The target is a bacterial MIP18 family-like domain-containing protein, possibly a single domain of it: MSEQALRERIQDIPDPCSCATGVPLGIGEMGLIESVKRTEGQVTVRLHITSPMCMMAAYFMREIEQRLLTVDGVTAVNVEFDHDLKWTPQDIEPEARQRLAARRITMLGGRLLPQDSAQRRS

The starting binder is a nanobody (VHH): EVQLVESGGRLVRTGGSLRLSCAASGSVSIIDAYGWFRQAPGKEREVVALILSESDLTWHADFVKGRFTISRDNAKNTVYLQMNSLKPEDTAVYYCAAADFGYHREYWGQGTQVTVSS

The predicted pose of the binder on its target:
């Protein structure tokens, strides 16, 4: 199975932040998957971190491991996180950005928020 | 409904070792993952290591790789952080955390101070 096919197995993992807003997006649409690499039975997935200091990194570890261990020949899964914080809201897929904007949702501090609460409204 | 109590933080010399413990109690069956975080004065809290409760898959931050190891004892509902080759920059309050992914709830311990002297 190609690395792109492995990526497709995990791209629909729901991003909990987007689901909480009522606009459910997968980690692929959110632009969170940096790379998927396979060496024999080992698959390594590297993700961007959008908001540091969050236990939700472990949620992604669980979902990725569970889905990729069902693939024939995969015996181990590693998940890595990119600490360089290279991710920006522009990494969200264009159609997904349109859906967020249609619901008046924007990104502030690595979190999806309604635009009213993301501005100077207390 | 989930309580976390850290212990084991103390003063150690550079190059020394220390094991932190986190005893979990209450509704521990809902916990999907545990983690260790640390916060030095004037700095943001940062993740040190994570462990999944079902599979025991672990992750460690690059700045501790090869030196720190997260582990669990399921029979005791206890999470550990074995800290070897300690450096002064490891000085921080260390926090145990747990997550219930289904309801996006996080639980935090009170923290335990680790101080590494020259």
């Amino acid at each position: 199975m190609s690395e792109q096919a492995l990526r497709e197995r995990i791209q629909d993992i729901p991003d909990p932040c987007s689901c909480a807003t009522g606009v459910p997006l997968g980690i692929g649409e959110m632009g969170l998957i940096e790379s998927v690499k396979r060496t024999e039975g080992q698959v390594t997935v590297r993700l961007h971190i959008t908001s540091p200091m969050c236990m939700m990194a472990a949620y992604f570890m669980r979902e990725i491991e569970q889905r990729l261990l069902t693939v024939d020949g995969v015996t181990a899964v590693n998940v890595e996180f990119d600490h360089d914080l290279k991710w920006t809201p522009q990494d969200i897929e264009p159609e997904a950005r349109q859906r967020l904007a249609a619901r008046r949702i924007t990104m502030l501090g690595g979190r999806l928020l309604p635009q009213d609460s993301a501005q100077r409204r207390s | 409904e989930v309580q976390l109590v850290e212990s084991g933080g103390r003063l150690v010399r550079t190059g020394g070792s220390l094991r932190l413990s986190c005893a979990a109690s209450g509704s521990v069956s809902i916990i999907d993952a545990y983690g260790w975080f640390r916060q030095a004065p004037g700095k943001e809290r940062e993740v040190v290591a994570l462990i999944l409760s079902e599979s025991d898959l672990t992750w460690h931050a690059d700045f501790v790789k090869g030196r720190f190891t997260i582990s669990r004892d399921n029979a005791k509902n206890t999470v550990y952080l074995q800290m070897n080759s300690l450096k002064p920059e490891d000085t921080a309050v260390y926090y145990c955390a747990a997550a219930d992914f289904g309801y996006h709830r996080e639980y935090w311990g009170q923290g335990t101070q680790v101080t590494v002297s020259s």

Residues are numbered sequentially along each chain, not by an antibody scheme. All structures and outcomes here are computational predictions, and none comes from an experimental measurement.

The site centers on a helical stretch of the target that presents Met55, Met56, Ala57, Ala58, Tyr59 and Met61, followed by the charged Arg62 and Glu65. Nearby lie Pro16, a loop running from Pro52 to Cys54, and a strand carrying Phe81. The nanobody meets this largely nonpolar surface with its three variable loops, CDR1 to CDR3, and part of its framework. Each candidate is made from, and compared with, the best design so far, called the baseline.

The first candidate, A99P, ranks far worse than the starting design. Binder Ala99 in CDR3 rests against target Met55, whereas the proline variant has no reliably predicted binding arrangement. Proline is also nonpolar, but it restricts the backbone and removes an amide hydrogen, so the likely problem is the shape of the loop.

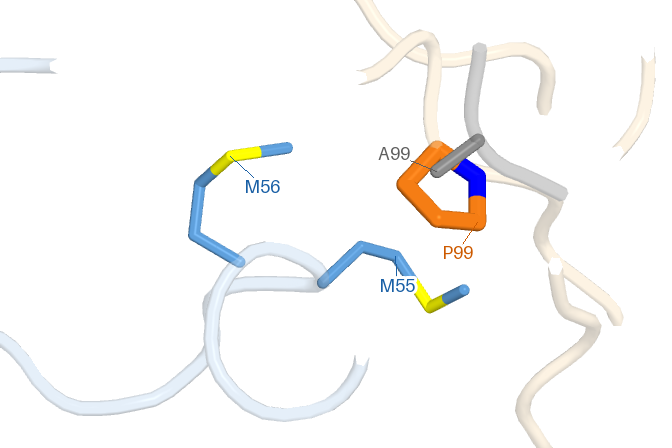
A99P is overlaid on the earlier pose near target Met55 and Met56, with the old side chain gray, the new one orange and target residues blue. Here and below, any dashes link polar atoms that lie close in one sampled model; the discussion ignores those that don't recur across predictions.

F101D is computed to be strongly unfavorable. The ring of binder Phe101, in CDR3, lies against target Met56, Ala58, Tyr59 and Arg62; with aspartate, no convincing complex emerges. An acid might seem a natural partner for that arginine, but it probably cannot make up for the lost nonpolar surface.

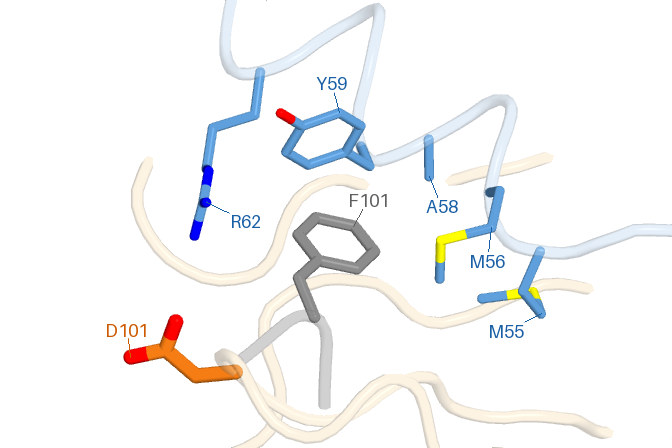
F101D is overlaid on the earlier pose beside target Met56, Ala58, Tyr59 and Arg62.

The pair G35R+L50N ranks much worse. Binder Gly35 in CDR1 only grazes target Met55, while Leu50 in CDR2 nestles among target Met55, Ala57, Ala58 and Met61. The variant cannot be placed with confidence. Arginine may crowd the interface, and asparagine may bury unsatisfied polar groups, but their effects cannot be separated.

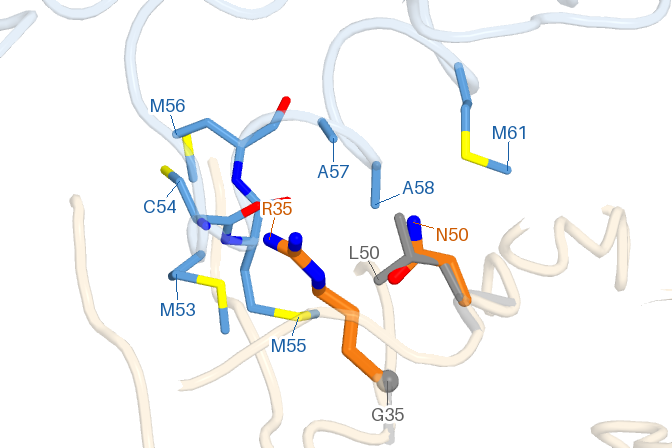
G35R+L50N is superimposed on the earlier pose, with target residues including Met55, Ala57, Ala58 and Met61.

With E106T, the design ranks better and becomes the baseline. Binder Glu106 in CDR3 lies against target Met55 and hydrogen-bonds to its backbone; the shorter, uncharged threonine hardly reaches that residue. These contacts do not explain the gain, since the swap gives up an apparently useful interaction.

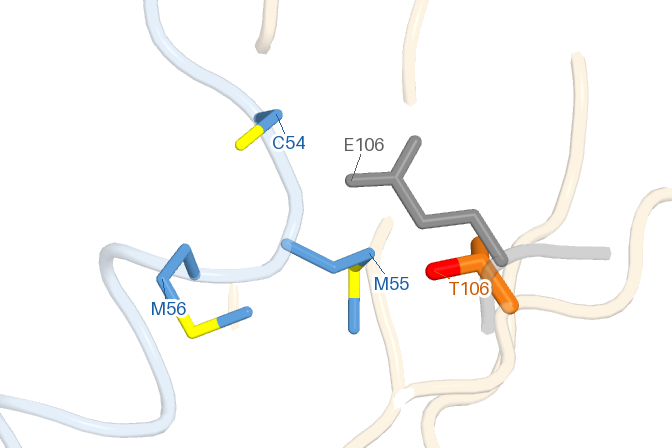
E106T is shown beside target Cys54, Met55 and Met56.

On this new baseline, A97R+T106I ranks far worse. Both CDR3 positions face target Met55, Ala97 closely and Thr106 marginally, and the double swap leaves the binding geometry uncertain. A long, charged arginine may be hard to fit where alanine sits, although the isoleucine could also contribute.

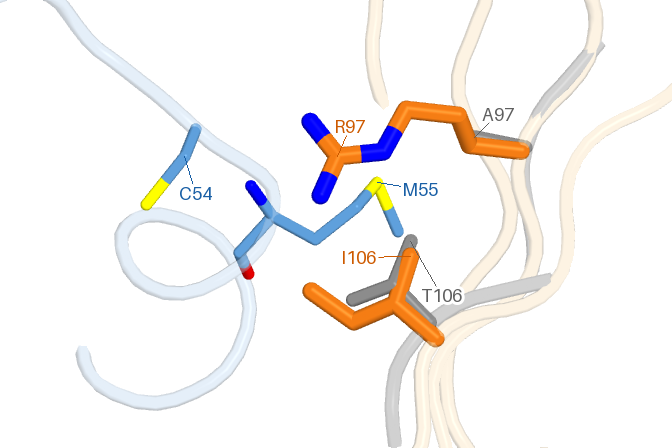
A97R+T106I is laid onto the earlier pose near target Cys54 and Met55.

The swap F101G is computed to be highly unfavorable. In the baseline, binder Phe101 covers target Ala58, Tyr59 and Arg62, and without its side chain no dependable pose is found. Glycine adds no charge, which suggests that loss of the ring is a problem it shares with aspartate. It may also loosen the loop.

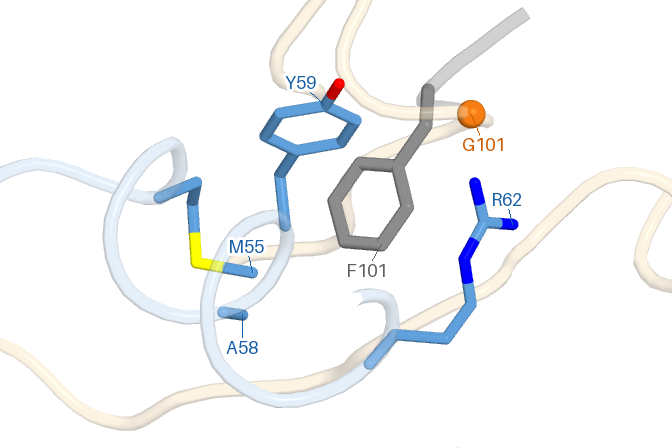
F101G is overlaid on the earlier pose beside target Met55, Ala58, Tyr59 and Arg62.

T58A leaves the ranking essentially unchanged, and the baseline keeps its threonine. Binder Thr58 in CDR2 brushes target Met61, and alanine makes similarly faint contact with target Met61 and Asn78. A side chain so lightly engaged probably has little to lose by being shortened.

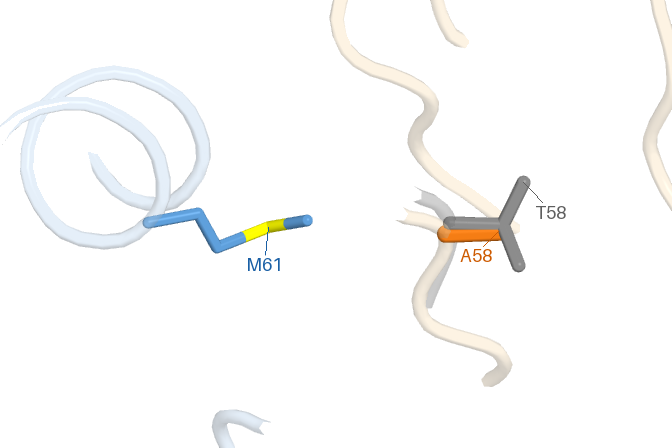
T58A is shown near target Met61.

Candidate A97I ranks far worse. The methyl group of binder Ala97 meets target Met55, but the isoleucine variant yields no trustworthy placement. Because this single swap keeps the position nonpolar, size and branching are the likely difficulties. A hydrophobic contact does not necessarily have room for a larger hydrophobic residue.

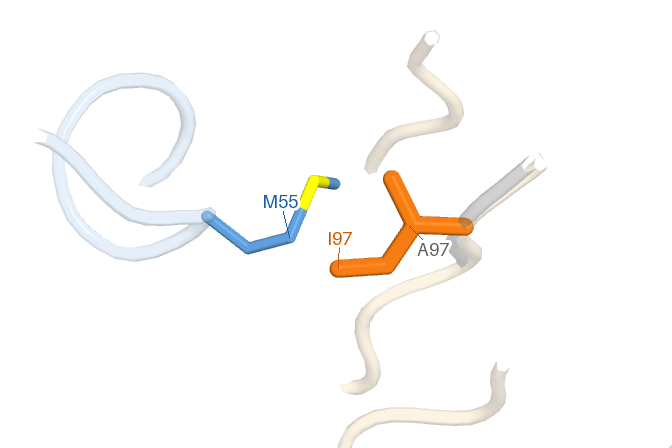
A97I is superimposed on the earlier pose next to target Met55.

Together, W59L+F101L are computed to be strongly unfavorable. Binder Trp59 in CDR2 spans target Met53, Met61, Phe81 and His83. Leucine keeps Met61 and Phe81 but exchanges the others for Val79 and Glu80, while binder Leu101 retains the partners of the phenylalanine it replaces.

Contacts shift elsewhere too: the framework gains a backbone hydrogen bond to target Pro52, while binder Phe37 loses target Cys54 and binder Ala97 loses target Met55. Two leucines may fill the interface less completely than two aromatic side chains, but neither swap can be assigned the loss alone.

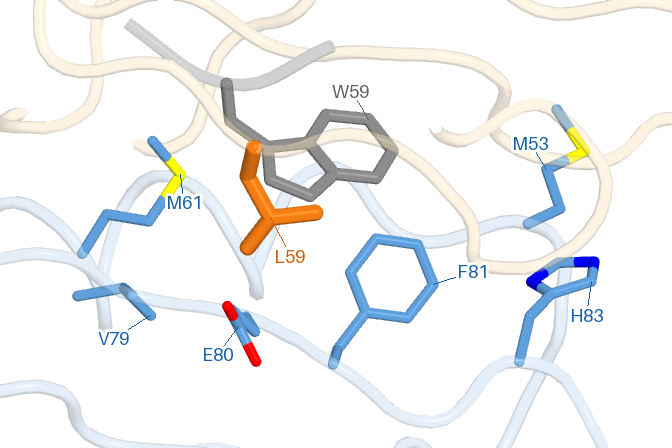
The W59L swap is shown with target Met53, Met61, Val79, Glu80, Phe81 and His83.

W59P ranks much worse than the baseline. The broad contact of binder Trp59 with target Met53, Met61, Phe81 and His83 gives way to a complex that cannot be modeled reliably. Proline both removes the large ring and constrains the backbone, and either change could account for the result.

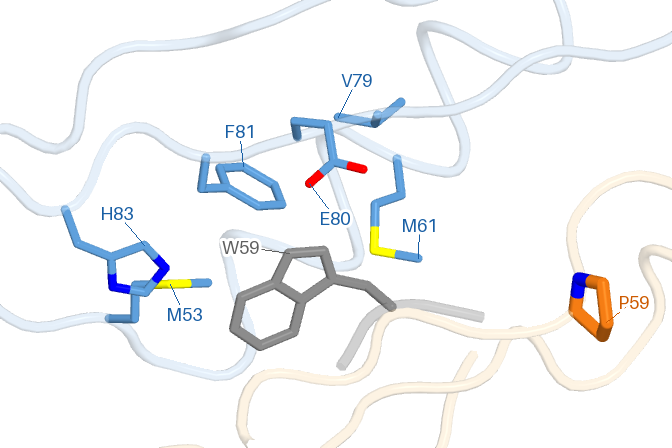
W59P is laid onto the earlier pose, with target residues including Met53, Met61, Phe81 and His83.

H104F is computed to be favorable and is carried forward alongside Thr106. Binder His104 in CDR3 touches target Pro16 in the starting design but has no consistent partner after E106T. Phenylalanine settles against both Pro16 and Tyr59 of the target. Its less polar ring plausibly suits the hydrocarbon faces of proline and tyrosine better than histidine does.

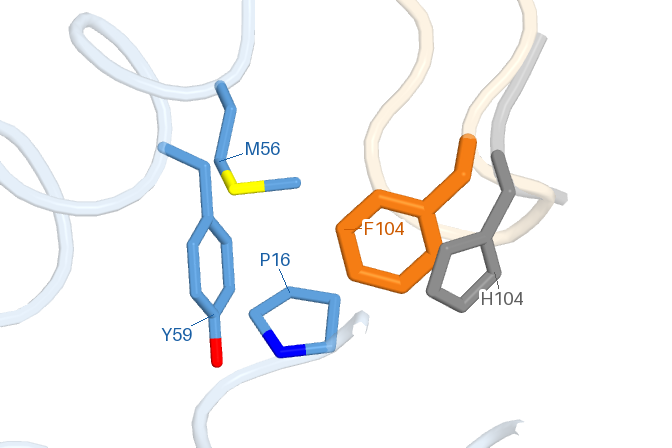
H104F is shown with target Pro16, Met56 and Tyr59.

The combination T58A+T106E ranks better, and both swaps enter the baseline. Binder Ala58 again only skims target Met61 and Asn78. The restored Glu106 replaces a marginal contact with packing against target Cys54 and Met55 and a hydrogen bond to the Met55 backbone. In the binder framework, Phe37 gains contact with target Met53, Arg45 hydrogen-bonds to that residue's backbone, and Val47 forms a backbone-to-backbone hydrogen bond with target Pro52.

Earlier, T58A alone is neutral and removing Glu106 is favorable. The gain here therefore suggests that these swaps depend on each other or on the newly present Phe104; the comparison does not show which.

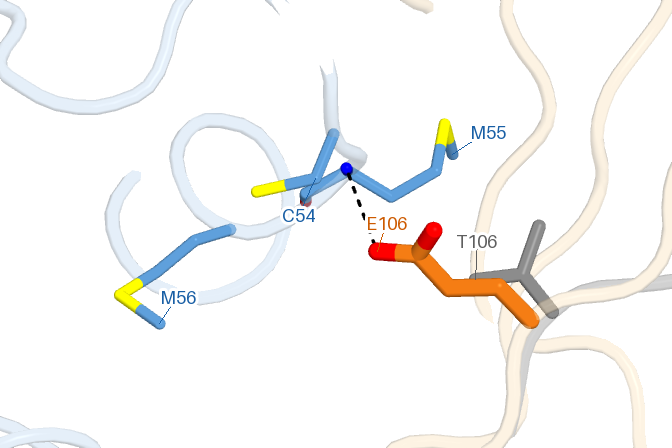
The T106E swap is shown beside target Cys54, Met55 and Met56.

With F101M, the candidate ranks worse. Methionine reaches the same target residues as binder Phe101, namely Ala58, Tyr59 and Arg62, so the identity of the partners does not explain the decline. A flat, rigid ring may fit them better than a flexible chain, a reading consistent with the other replacements at this position.

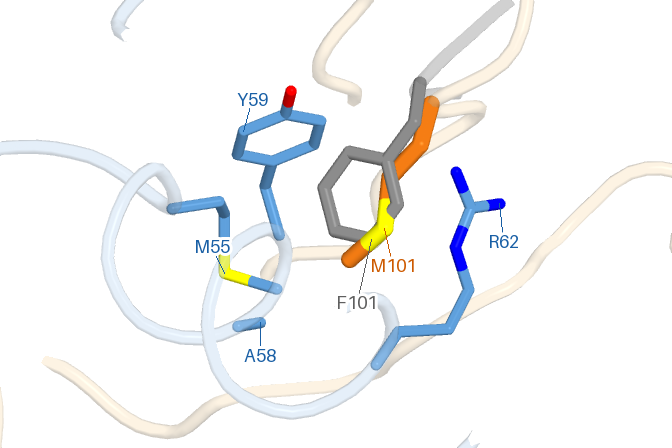
F101M is shown with target Met55, Ala58, Tyr59 and Arg62.

S55G+A97R is computed to be very unfavorable. Binder Ser55 in CDR2 hydrogen-bonds to target Glu65, an interaction that glycine loses. Binder Arg97 does lie against target Met55 in this model, but framework Glu44 and Arg45 lose target Met53, and binder Leu50 loses target Ala57 while Leu52 gains target Ala58. The missing hydroxyl, the added bulk or both may be responsible.

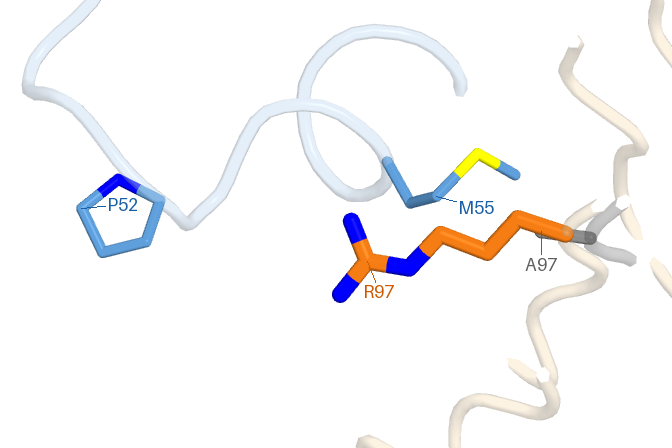
The A97R swap is shown near target Pro52 and Met55.

Candidate E54K+F104G ranks far worse. Binder position 54 in CDR2 has no lasting target contact as either glutamate or lysine. Binder Phe104 engages target Pro16 and Tyr59, whereas Gly104 merely grazes target Met53 in a different overall pose. Losing the ring is a plausible cause, though the charge reversal cannot be excluded.

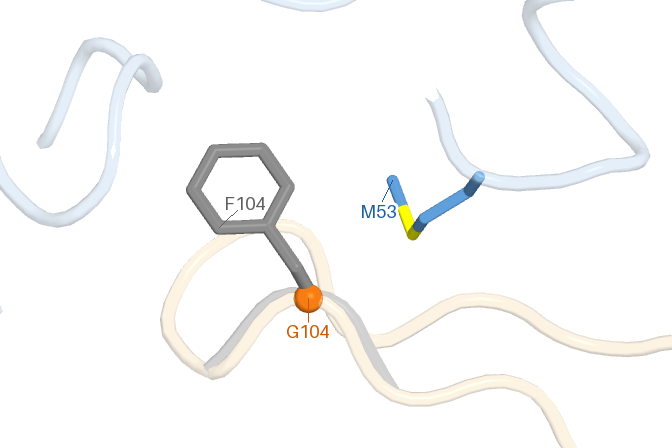
The F104G swap is shown near target Met53, with the old binder laid onto the new pose.

G102D is computed to be roughly neutral and is not retained. Neither glycine nor aspartate at this CDR3 position makes a persistent contact with the target. The contrast with F101D suggests how local such tolerance is: an acid is accepted just one residue from a position where it is heavily penalized.

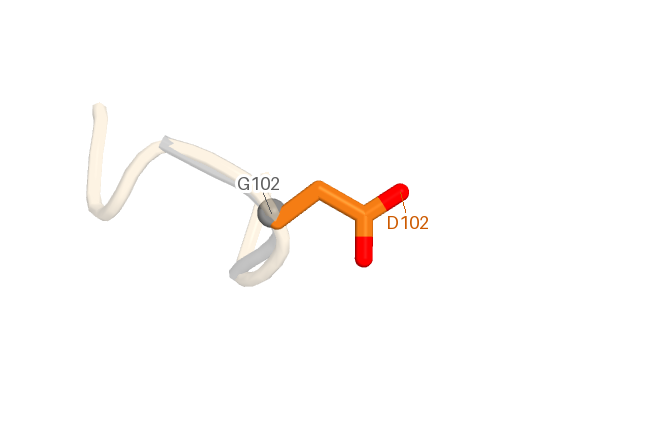
G102D is shown with no target residue close enough to be drawn.

The single swap A33Y ranks much worse. Binder Ala33 in CDR1 lightly touches target Met55 and Ala58. With tyrosine, the nanobody sits differently, and the new side chain meets target Cys17 and hydrogen-bonds to the backbone of target Leu112. The ring probably cannot fit the original arrangement, so light contact need not mean spare room.

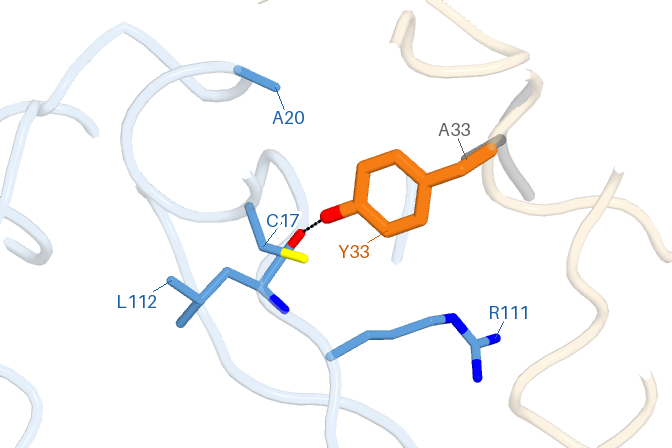
A33Y is shown with target Cys17, Ala20, Arg111 and Leu112, with the old binder laid onto the new pose.

D32G is computed to be unfavorable. Binder Asp32 in CDR1 forms a salt bridge with target Arg62, while glycine has no stable partner. Contacts around target Met53 also rearrange, passing from binder Phe37, Glu44 and Arg45 to Val47 and Trp59. Loss of the charge pair is the simplest interpretation, although added loop flexibility may contribute.

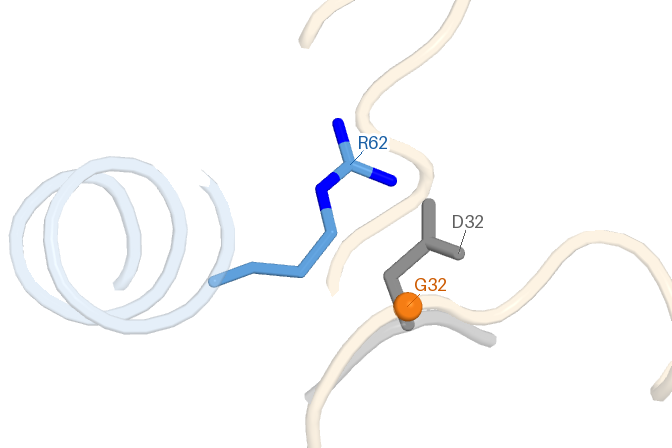
D32G is shown beside target Arg62.

The best design overall carries T58A+H104F, with position 106 back at its original glutamate. It ranks far better than the start, and its interface is predicted with confidence.

Its sequence is: EVQLVESGGRLVRTGGSLRLSCAASGSVSIIDAYGWFRQAPGKEREVVALILSESDLAWHADFVKGRFTISRDNAKNTVYLQMNSLKPEDTAVYYCAAADFGYFREYWGQGTQVTVSS

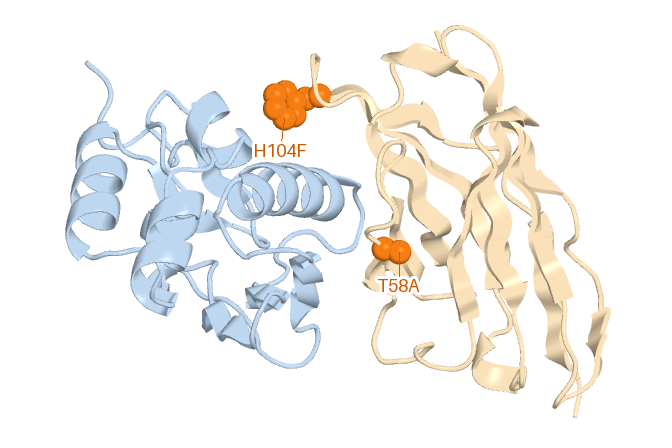
The whole final complex shows the target in pale blue and the binder in pale orange, with the side chains changed by T58A+H104F as orange spheres.

For this target, the predictions favor a closely fitted nonpolar center flanked by aromatic side chains. Around target Met55, binder Phe37 and Leu50 supply hydrophobic surface, while Ala33, Ala97 and Ala99 are best left as alanine. Binder Phe101, over target Ala58, Tyr59 and Arg62, is preferred to every replacement tried. Phe104 extends the contact to target Pro16 and Tyr59, and Trp59 bridges target Met61 and the region around Phe81.

Polar contacts complete the modeled interface. The predictions favor an acid at binder position 32, opposite target Arg62. The best design also keeps binder Ser55 against target Glu65, and hydrogen-bonds to the target backbone through Arg45, Val47 and Glu106, though the value of that glutamate appears to depend on context. Binder positions 58 and 102 tolerate the swaps tried. The changes to avoid are added bulk or charge at the small residues facing target Met55, proline at binder positions 59 and 99, and removal of the aromatic rings or the salt bridge.